A minibinder against a gammaproteobacterial SCP2 domain-containing protein

The starting design was an 83-residue helical minibinder: LLHLIDFDNPKKRRQYEKLLRKLRNIIEKNPEFVDDPVFREELTDLMKEMLAYIIGIPSEKAEELDYEEAQEVIDELIEEAKQ

Its target was an SCP2 domain-containing protein from a Gammaproteobacteria bacterium: MDGKQVNKMADQRQAGTSYQLAQEIFVQGLAGDPANREFMGRHNRTIQFEIEGEPPFIVEVRDGRVAMREGVLADPDLGVKANPDVFRQVFRGLMSPGEAWMDDKWWVGGAFSDYVGTSWMMRLIKAGIRSRMQQIW

A model of the two together, with the target as the first chain:
Amino acid sequence: MDGKQVNKMADQRQAGTSYQLAQEIFVQGLAGDPANREFMGRHNRTIQFEIEGEPPFIVEVRDGRVAMREGVLADPDLGVKANPDVFRQVFRGLMSPGEAWMDDKWWVGGAFSDYVGTSWMMRLIKAGIRSRMQQIW
Amino acid sequence: LLHLIDFDNPKKRRQYEKLLRKLRNIIEKNPEFVDDPVFREELTDLMKEMLAYIIGIPSEKAEELDYEEAQEVIDELIEEAKQ
């Protein structure tokens, strides 16, 4: 299987991929709205996303800025594990991050102090969705 | 805070009991942080966020929930974990 065939499969999954949606919410929405900068700056954290059947990716929030990349960190500050349907519902605003956590539809945790930054991360996701909706509406 | 939960509703009661179990599990997995005020504050904020869901108010109105009452519940869970 050459790289062109792999790229076609990745292109077909690119519409609605969890990475693309996270990029839309964190980079375009959250980081694209200056109103979020103070709140984003309250912590410097890496968040490891592991979405079933999709390449894992990392969101780094540092000094009020966001960077994303595919890959796995050895020691992320926070982690999220979900299937793609739950991830999509959360990141499209159909289900809050807290609801998903309460109903065991996704896992949220961390390495250091395990849960410091969990509510901050949930609020970042909600803020990113709000800012993005204001941009495209 | 707790008076806003309809405990006569079996679904609401089960949701609250589940929340407490999840918070206990977090405390049990992090014994080195039970005296850390930042950890305690995070648990309290998380509890308020989840109580807004259980009560059925919009998430953005979770800040209206009594922080001190939620913190008292967290303190009780932490004290349970120390015995």
């Amino acid at each position: 299987m050459d790289g062109k065939q792999v790229n076609k499969m990745a292109d077909q999954r690119q519409a609605g991929t969890s990475y693309q949606l996270a990029q839309e919410i964190f980079v375009q929405g959250l980081a694209g709205d200056p109103a979020n900068r103070e709140f984003m700056g309250r912590h410097n954290r890496t968040i490891q996303f592991e979405i079933e059947g999709e390449p894992p990716f990392i969101v780094e929030v540092r000094d009020g800025r966001v960077a994303m990349r595919e890959g796995v960190l050895a020691d992320p500050d926070l982690g999220v594990k979900a299937n793609p349907d739950v991830f999509r519902q959360v990141f499209r605003g159909l289900m809050s991050p807290g609801e998903a956590w309460m109903d065991d539809k996704w896992w949220v945790g961390g390495a250091f102090s395990d849960y410091v930054g969990t509510s901050w991360m949930m609020r970042l996701i909600k803020a990113g969705i709000r800012s993005r909706m204001q941009q495209i509406w | 805070l707790l008076h806003l939960i309809d405990f006569d509703n079996p679904k609401k009661r089960r949701q609250y009991e589940k929340l407490l179990r999840k918070l206990r599990n977090i405390i049990e997995k992090n014994p080195e942080f039970v005296d850390d005020p930042v950890f305690r504050e995070e648990l309290t904020d998380l509890m308020k966020e989840m109580l807004a869901y259980i009560i059925g108010i919009p998430s953005e109105k979770a800040e209206e929930l009594d922080y001190e009452e939620a913190q008292e519940v967290i303190d009780e869970l932490i004290e349970e974990a120390k015995q």

The binder lay mainly along its first two helices. Its Leu19, Lys22, Ile26, Leu46, Met50 and Tyr53 gathered around the target's Trp101 and Met102, while its Phe33, Val38, Phe39 and Glu42 covered the target stretch from Phe112 to Ser119. Salt bridges reached the target's Asp104 and Lys126.

All structures and binding changes here were computed, and none was measured. Each round changed one binder residue in the template, meaning the best design up to that point.

Round 1 made the change Glu28Arg in the first helix, where the glutamate had no lasting contact with the target. Predicted affinity improved, and the variant became the template. The arginine made no lasting contact either, but the binder's Leu46 gained the target's Thr118 and its Met50 gained the target's Met122. Any benefit was probably indirect.

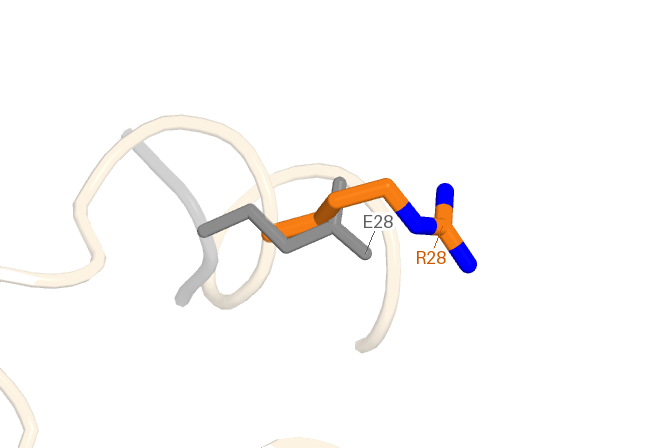
Glu28Arg, with the old side chain gray and the new one orange; target residues, blue in these close-ups, are too distant to appear here. The close-ups each come from a single predicted structure, whose polar contacts are dashed; the text counts only contacts that most of the models share.

Round 2 tried Met47Phe at a second-helix position that did not engage the target. With this change, the binder was predicted to bind about as before, and the template stayed. The phenylalanine also made no contact, which probably explains the indifference.

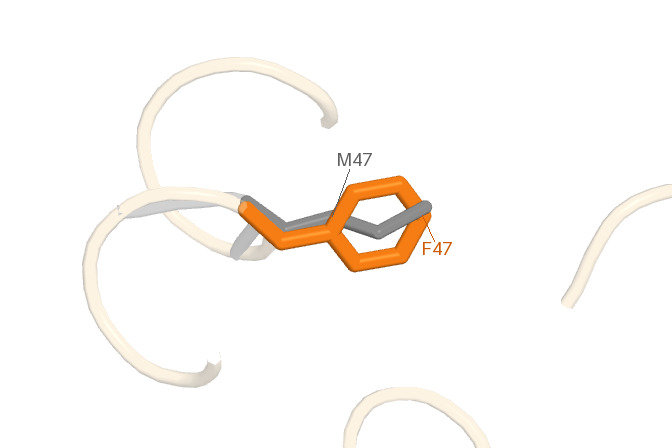
Met47Phe, with no target residue near enough to draw.

Round 3 brought Asn30His to the loop after the first helix, where the asparagine rested against the target's Ser113. The variant matched the template in predicted binding and was not kept. The histidine hydrogen-bonded to the target's Asp114 instead, apparently an even trade.

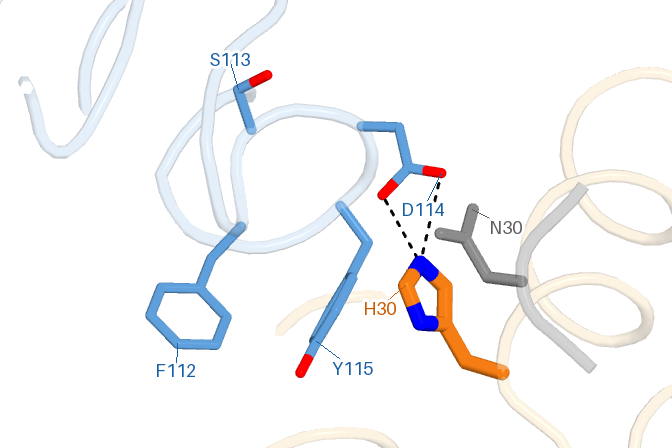
Asn30His beside the target's Phe112, Ser113, Asp114 and Tyr115.

Round 4 tested Ile57Pro in the loop after the second helix, clear of the target. Predicted affinity showed no real departure from the template, which remained in place. The proline stayed clear too. The binder's Ser59, Glu60 and Glu63 lost polar links to the target's Lys126, Arg130 and Arg123, and the contacts do not explain why that cost nothing evident.

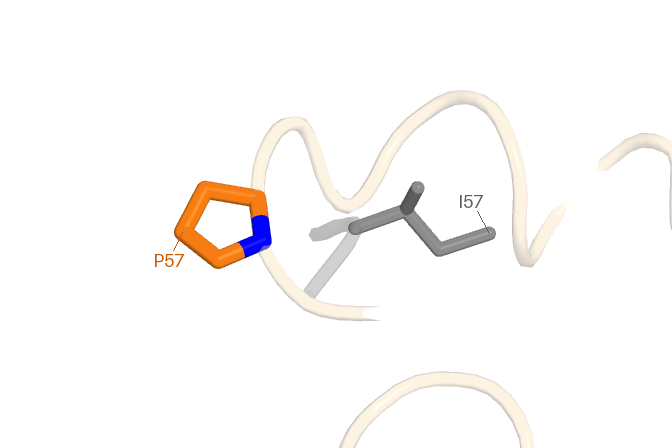
Ile57Pro, with the old binder laid onto the new pose and no target residue in range.

Round 5 made Glu42Asp in the second helix. The glutamate had formed a salt bridge with the target's Arg45, touched Tyr115 and Val116, and hydrogen-bonded to the backbone of Gly117. The binder was expected to bind as readily as before, so the template stood. Aspartate kept the salt bridge and the Gly117 bond, suggesting that a shorter acid could do the same job.

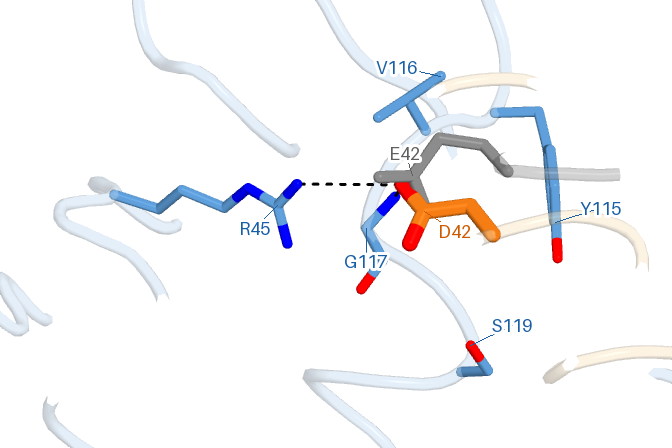
Glu42Asp among the target's Arg45, Tyr115, Val116, Gly117 and Ser119.

Round 6 tried Leu46Ala, where the second-helix leucine lay against the target's Trp101 and Thr118. The variant underperformed the template in the prediction and was dropped. Alanine reached neither residue, and the binder's Leu19 also lost Trp101. The leucine's bulk probably helped complete a hydrophobic cluster around the tryptophan.

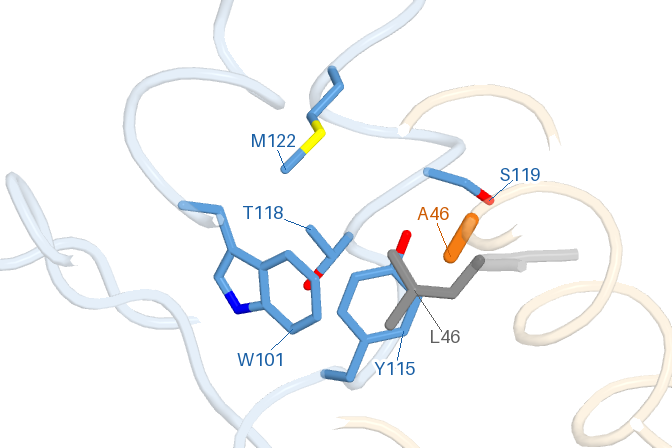
Leu46Ala with the target's Trp101, Tyr115, Thr118, Ser119 and Met122.

Round 7 tested Lys22Leu in the first helix. The lysine had lain along the target's Trp101 and Met102, hydrogen-bonded to the Trp101 backbone and formed a salt bridge with Asp104. Predicted affinity declined sharply, and the change was discarded. The variant could not be placed on the target with confidence. Leucine offers a hydrophobic surface but no charged amine, so the lysine's polar bonds were probably important.

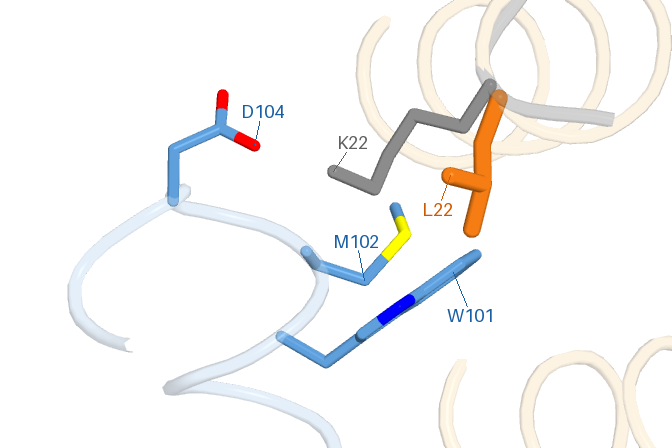
Lys22Leu, with the variant laid onto the earlier pose beside the target's Trp101, Met102 and Asp104.

Round 8 made Glu63His in the third helix, where the glutamate formed salt bridges with the target's Arg42 and Arg123. The binder was now predicted to bind less readily, and the template was retained. Histidine held neither arginine, plausibly because it lacks the negative charge that suited this basic patch.

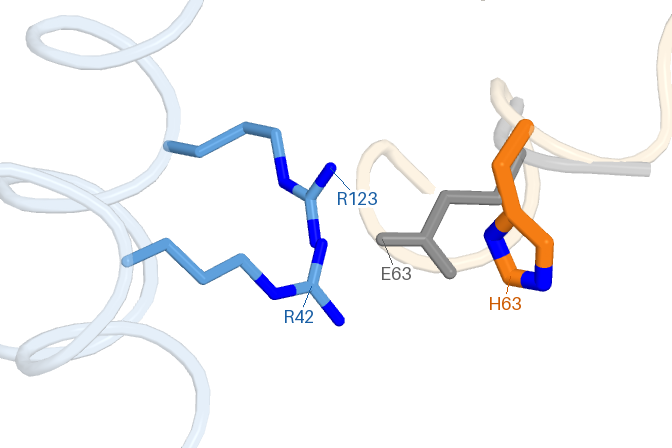
Glu63His near the target's Arg42 and Arg123.

Round 9 tried Met50Thr in the second helix, where the methionine touched the target's Gly98, Trp101, Met102 and Met122. The variant fell far below the template in modelled binding and was set aside. Threonine only grazed Trp101 and Met102, the binder shifted, and its Lys18 and Lys22 lost contacts with Met102. A polar, beta-branched side chain may sit poorly in a helix facing this hydrophobic patch.

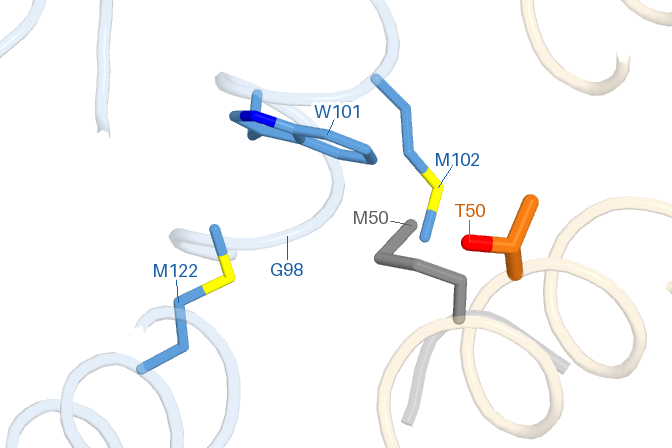
Met50Thr facing the target's Gly98, Trp101, Met102 and Met122.

Round 10 tested Val38Thr early in the second helix, where the valine just brushed the target's Tyr115. Predicted affinity rose, and this variant became the template. Threonine had no persistent target contact, although the binder's Glu49 gained one with the target's Met122. The contacts offer no clear reason for the gain.

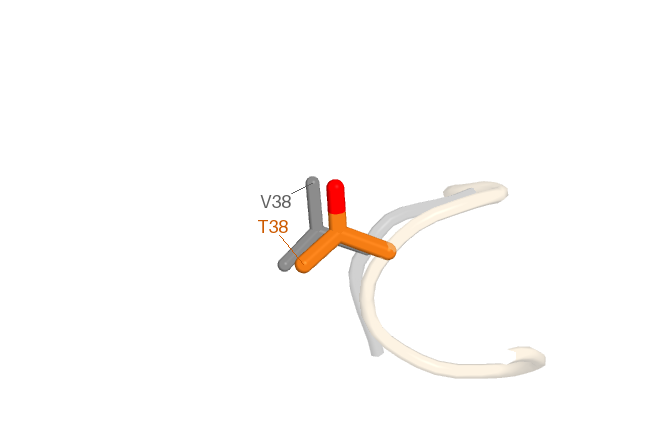
Val38Thr, with no target residue close enough to show.

Round 11 made Phe33Asn in the loop between the first two helices, where the ring lightly touched the target's Tyr115. The binder was expected to bind less well, so the change was left behind. Asparagine grazed the target's Phe112, and the binder's Glu42 lost its contact with Tyr115. The phenylalanine may have helped shape this aromatic corner despite its light touch.

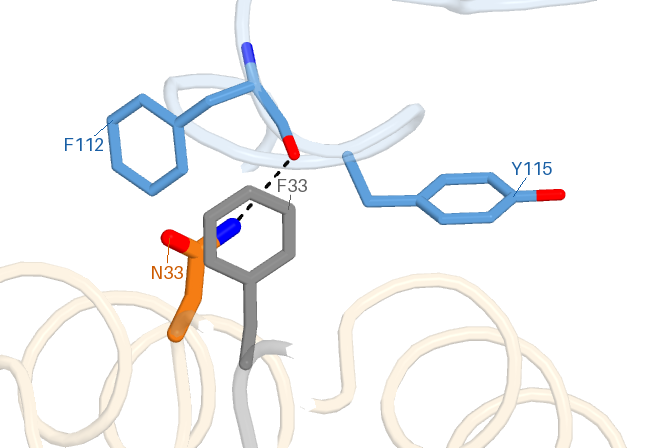
Phe33Asn next to the target's Phe112 and Tyr115.

Round 12 tried Lys22Pro, replacing the lysine that engaged the target's Trp101, Met102 and Asp104. The variant trailed the template by a wide margin in the prediction and was not adopted. The binder moved, leaving the proline against the target's Tyr115, while the binder's Lys11 and Arg14 paired with the target's Asp103 and Asp104. Like leucine, proline could not supply the lysine's polar bonds, and it may also have distorted the helix.

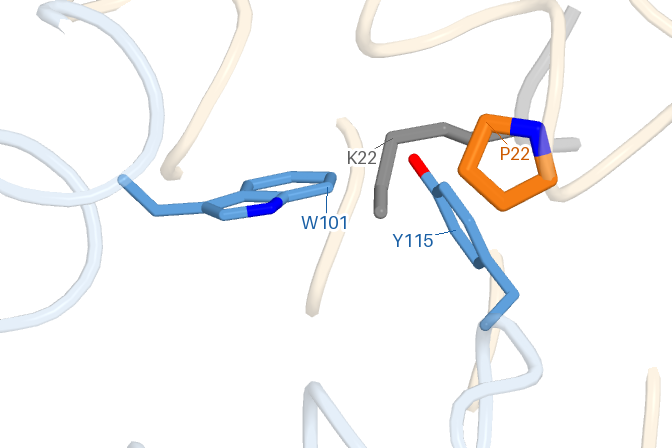
Lys22Pro, with the old binder laid onto the new pose near the target's Trp101 and Tyr115.

Round 13 tested Glu42Arg, where the glutamate paired with the target's Arg45, touched Tyr115 and bonded to the Gly117 backbone. Predicted affinity dropped steeply, and the template stayed. No reliable binding arrangement emerged. Arginine would bring positive charge toward Arg45 and cannot accept backbone hydrogen bonds as either acid can, which likely explains the loss.

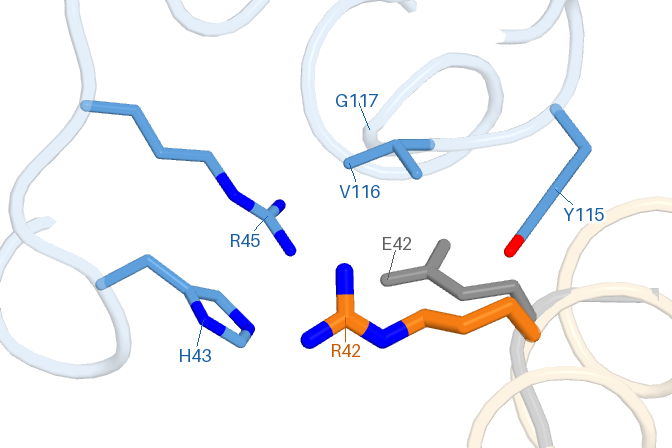
Glu42Arg, with the variant laid onto the earlier pose among the target's His43, Arg45, Tyr115, Val116 and Gly117.

Round 14 made Phe39Gln in the second helix, where the ring rested on the target's Tyr115. The binder was predicted to bind less readily, and the change was dropped. The new residue made a backbone hydrogen bond with Tyr115, while the binder's Lys29 lost a salt bridge to the target's Asp114. The added bond apparently did not make up for the aromatic contact.

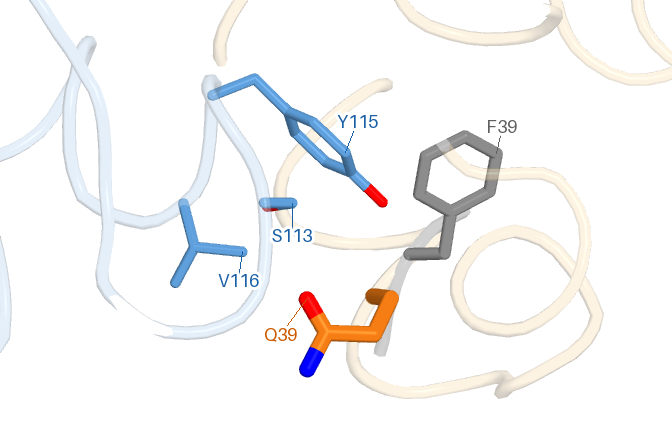
Phe39Gln beside the target's Ser113, Tyr115 and Val116.

Round 15 tried Gln15Met in the first helix, where the glutamine skimmed the target's Met102. The variant underperformed the template in computed binding and was not kept. Methionine made the same faint contact, and more distant contacts rearranged, including the loss of one between the binder's Tyr53 and the target's Ser96. No local cause was apparent.

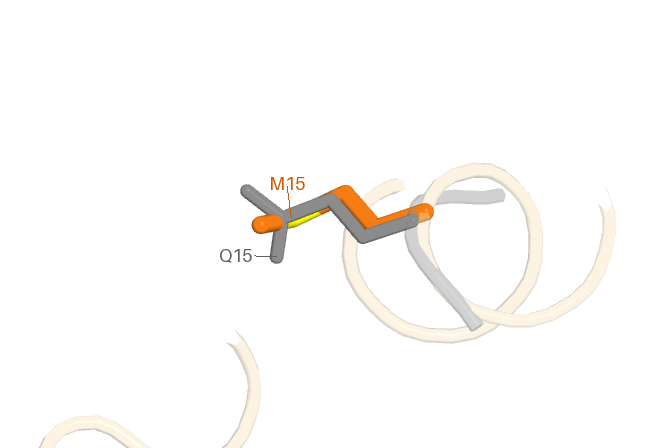
Gln15Met, with no target residue drawn at this distance.

Round 16 tested Met50Ala, replacing the methionine that met the target's Gly98, Trp101, Met102 and Met122. Predicted affinity improved, making this the new template. Alanine still touched Trp101 and Met102. The binder's Tyr53 gained the target's Met102, and its Glu42 gave up the target's Arg45 while gaining hydrogen bonds to Ser119. A small, nonpolar, helix-favoring residue may have let the helix settle closer, which suggests that threonine's trouble was its hydroxyl or branching rather than lost bulk.

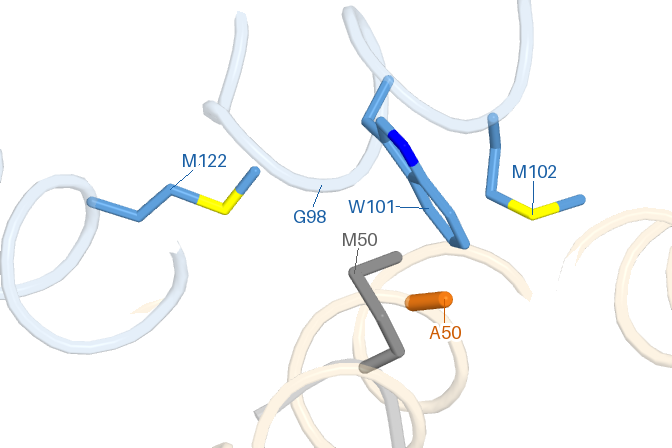
Met50Ala facing the target's Gly98, Trp101, Met102 and Met122.

Round 17 made Glu42Asp on this newer template. Here the glutamate touched the target's Tyr115 and Val116 and hydrogen-bonded to the backbone from Gly117 to Ser119, as well as to the Ser119 side chain. The binder was expected to bind much as before, and glutamate was retained. Aspartate preserved those hydrogen bonds, again suggesting that the carboxylate mattered more than its reach.

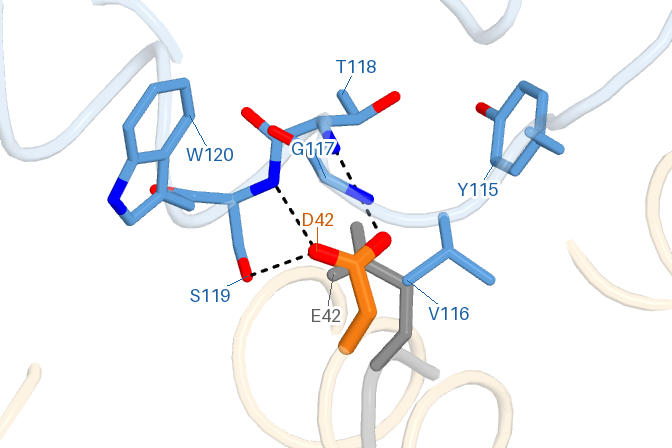
Glu42Asp along the target stretch from Tyr115 to Trp120.

Round 18 tried Thr38Tyr, where the threonine now lay against the target's Val116. The variant matched the template in the prediction and was not carried forward. Tyrosine only brushed Val116, which the binder's Phe39 also picked up, so the larger ring seemed to find little to grip.

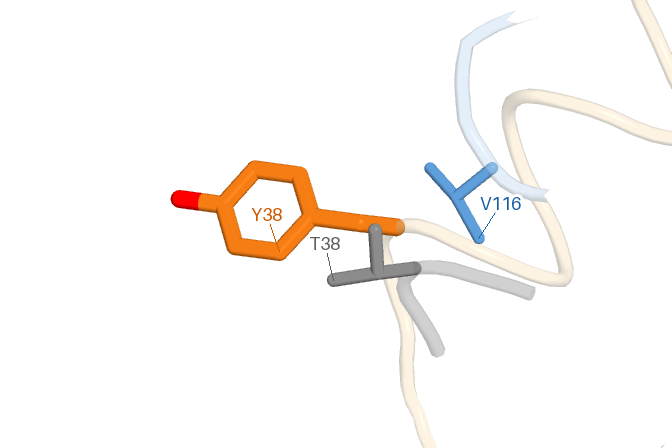
Thr38Tyr beside the target's Val116.

The best design overall carried Glu28Arg+Val38Thr+Met50Ala. It had a confidently modelled interface and was predicted to bind far better than the start.

Its sequence was: LLHLIDFDNPKKRRQYEKLLRKLRNIIRKNPEFVDDPTFREELTDLMKEALAYIIGIPSEKAEELDYEEAQEVIDELIEEAKQ

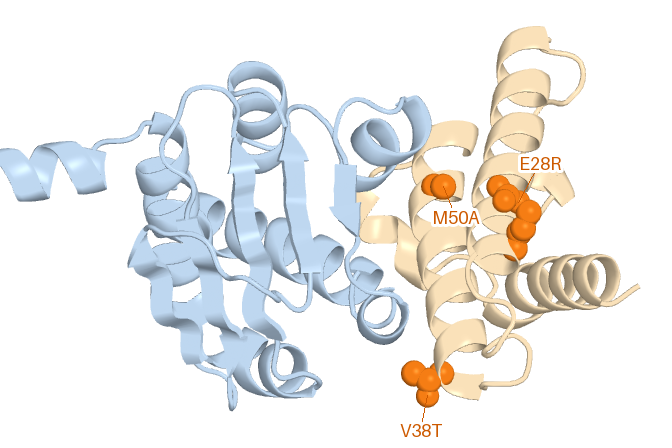
The whole final complex, with the target pale blue, the binder pale orange and the side chains that differ from the start as orange spheres.

For this target, the predictions favored a close nonpolar fit around its Trp101 and Met102, with leucine's bulk at binder position 46 and a small alanine at 50. They favored lysine at 22, which also reached the target's Asp104, and phenylalanines at 33 and 39, near the target's Phe112 and Tyr115. Acids suited two binder positions: glutamate or aspartate at 42 for the target backbone from Gly117 to Ser119, and glutamate at 63 for the target's Arg123. Arginine at 28, threonine or tyrosine at 38 and glutamine at 15 were preferred for less evident reasons. The predictions weighed most heavily against leucine or proline at 22, arginine at 42 and threonine at 50, and also against trimming Leu46, removing the charge at 63 or exchanging either phenylalanine for a polar amide.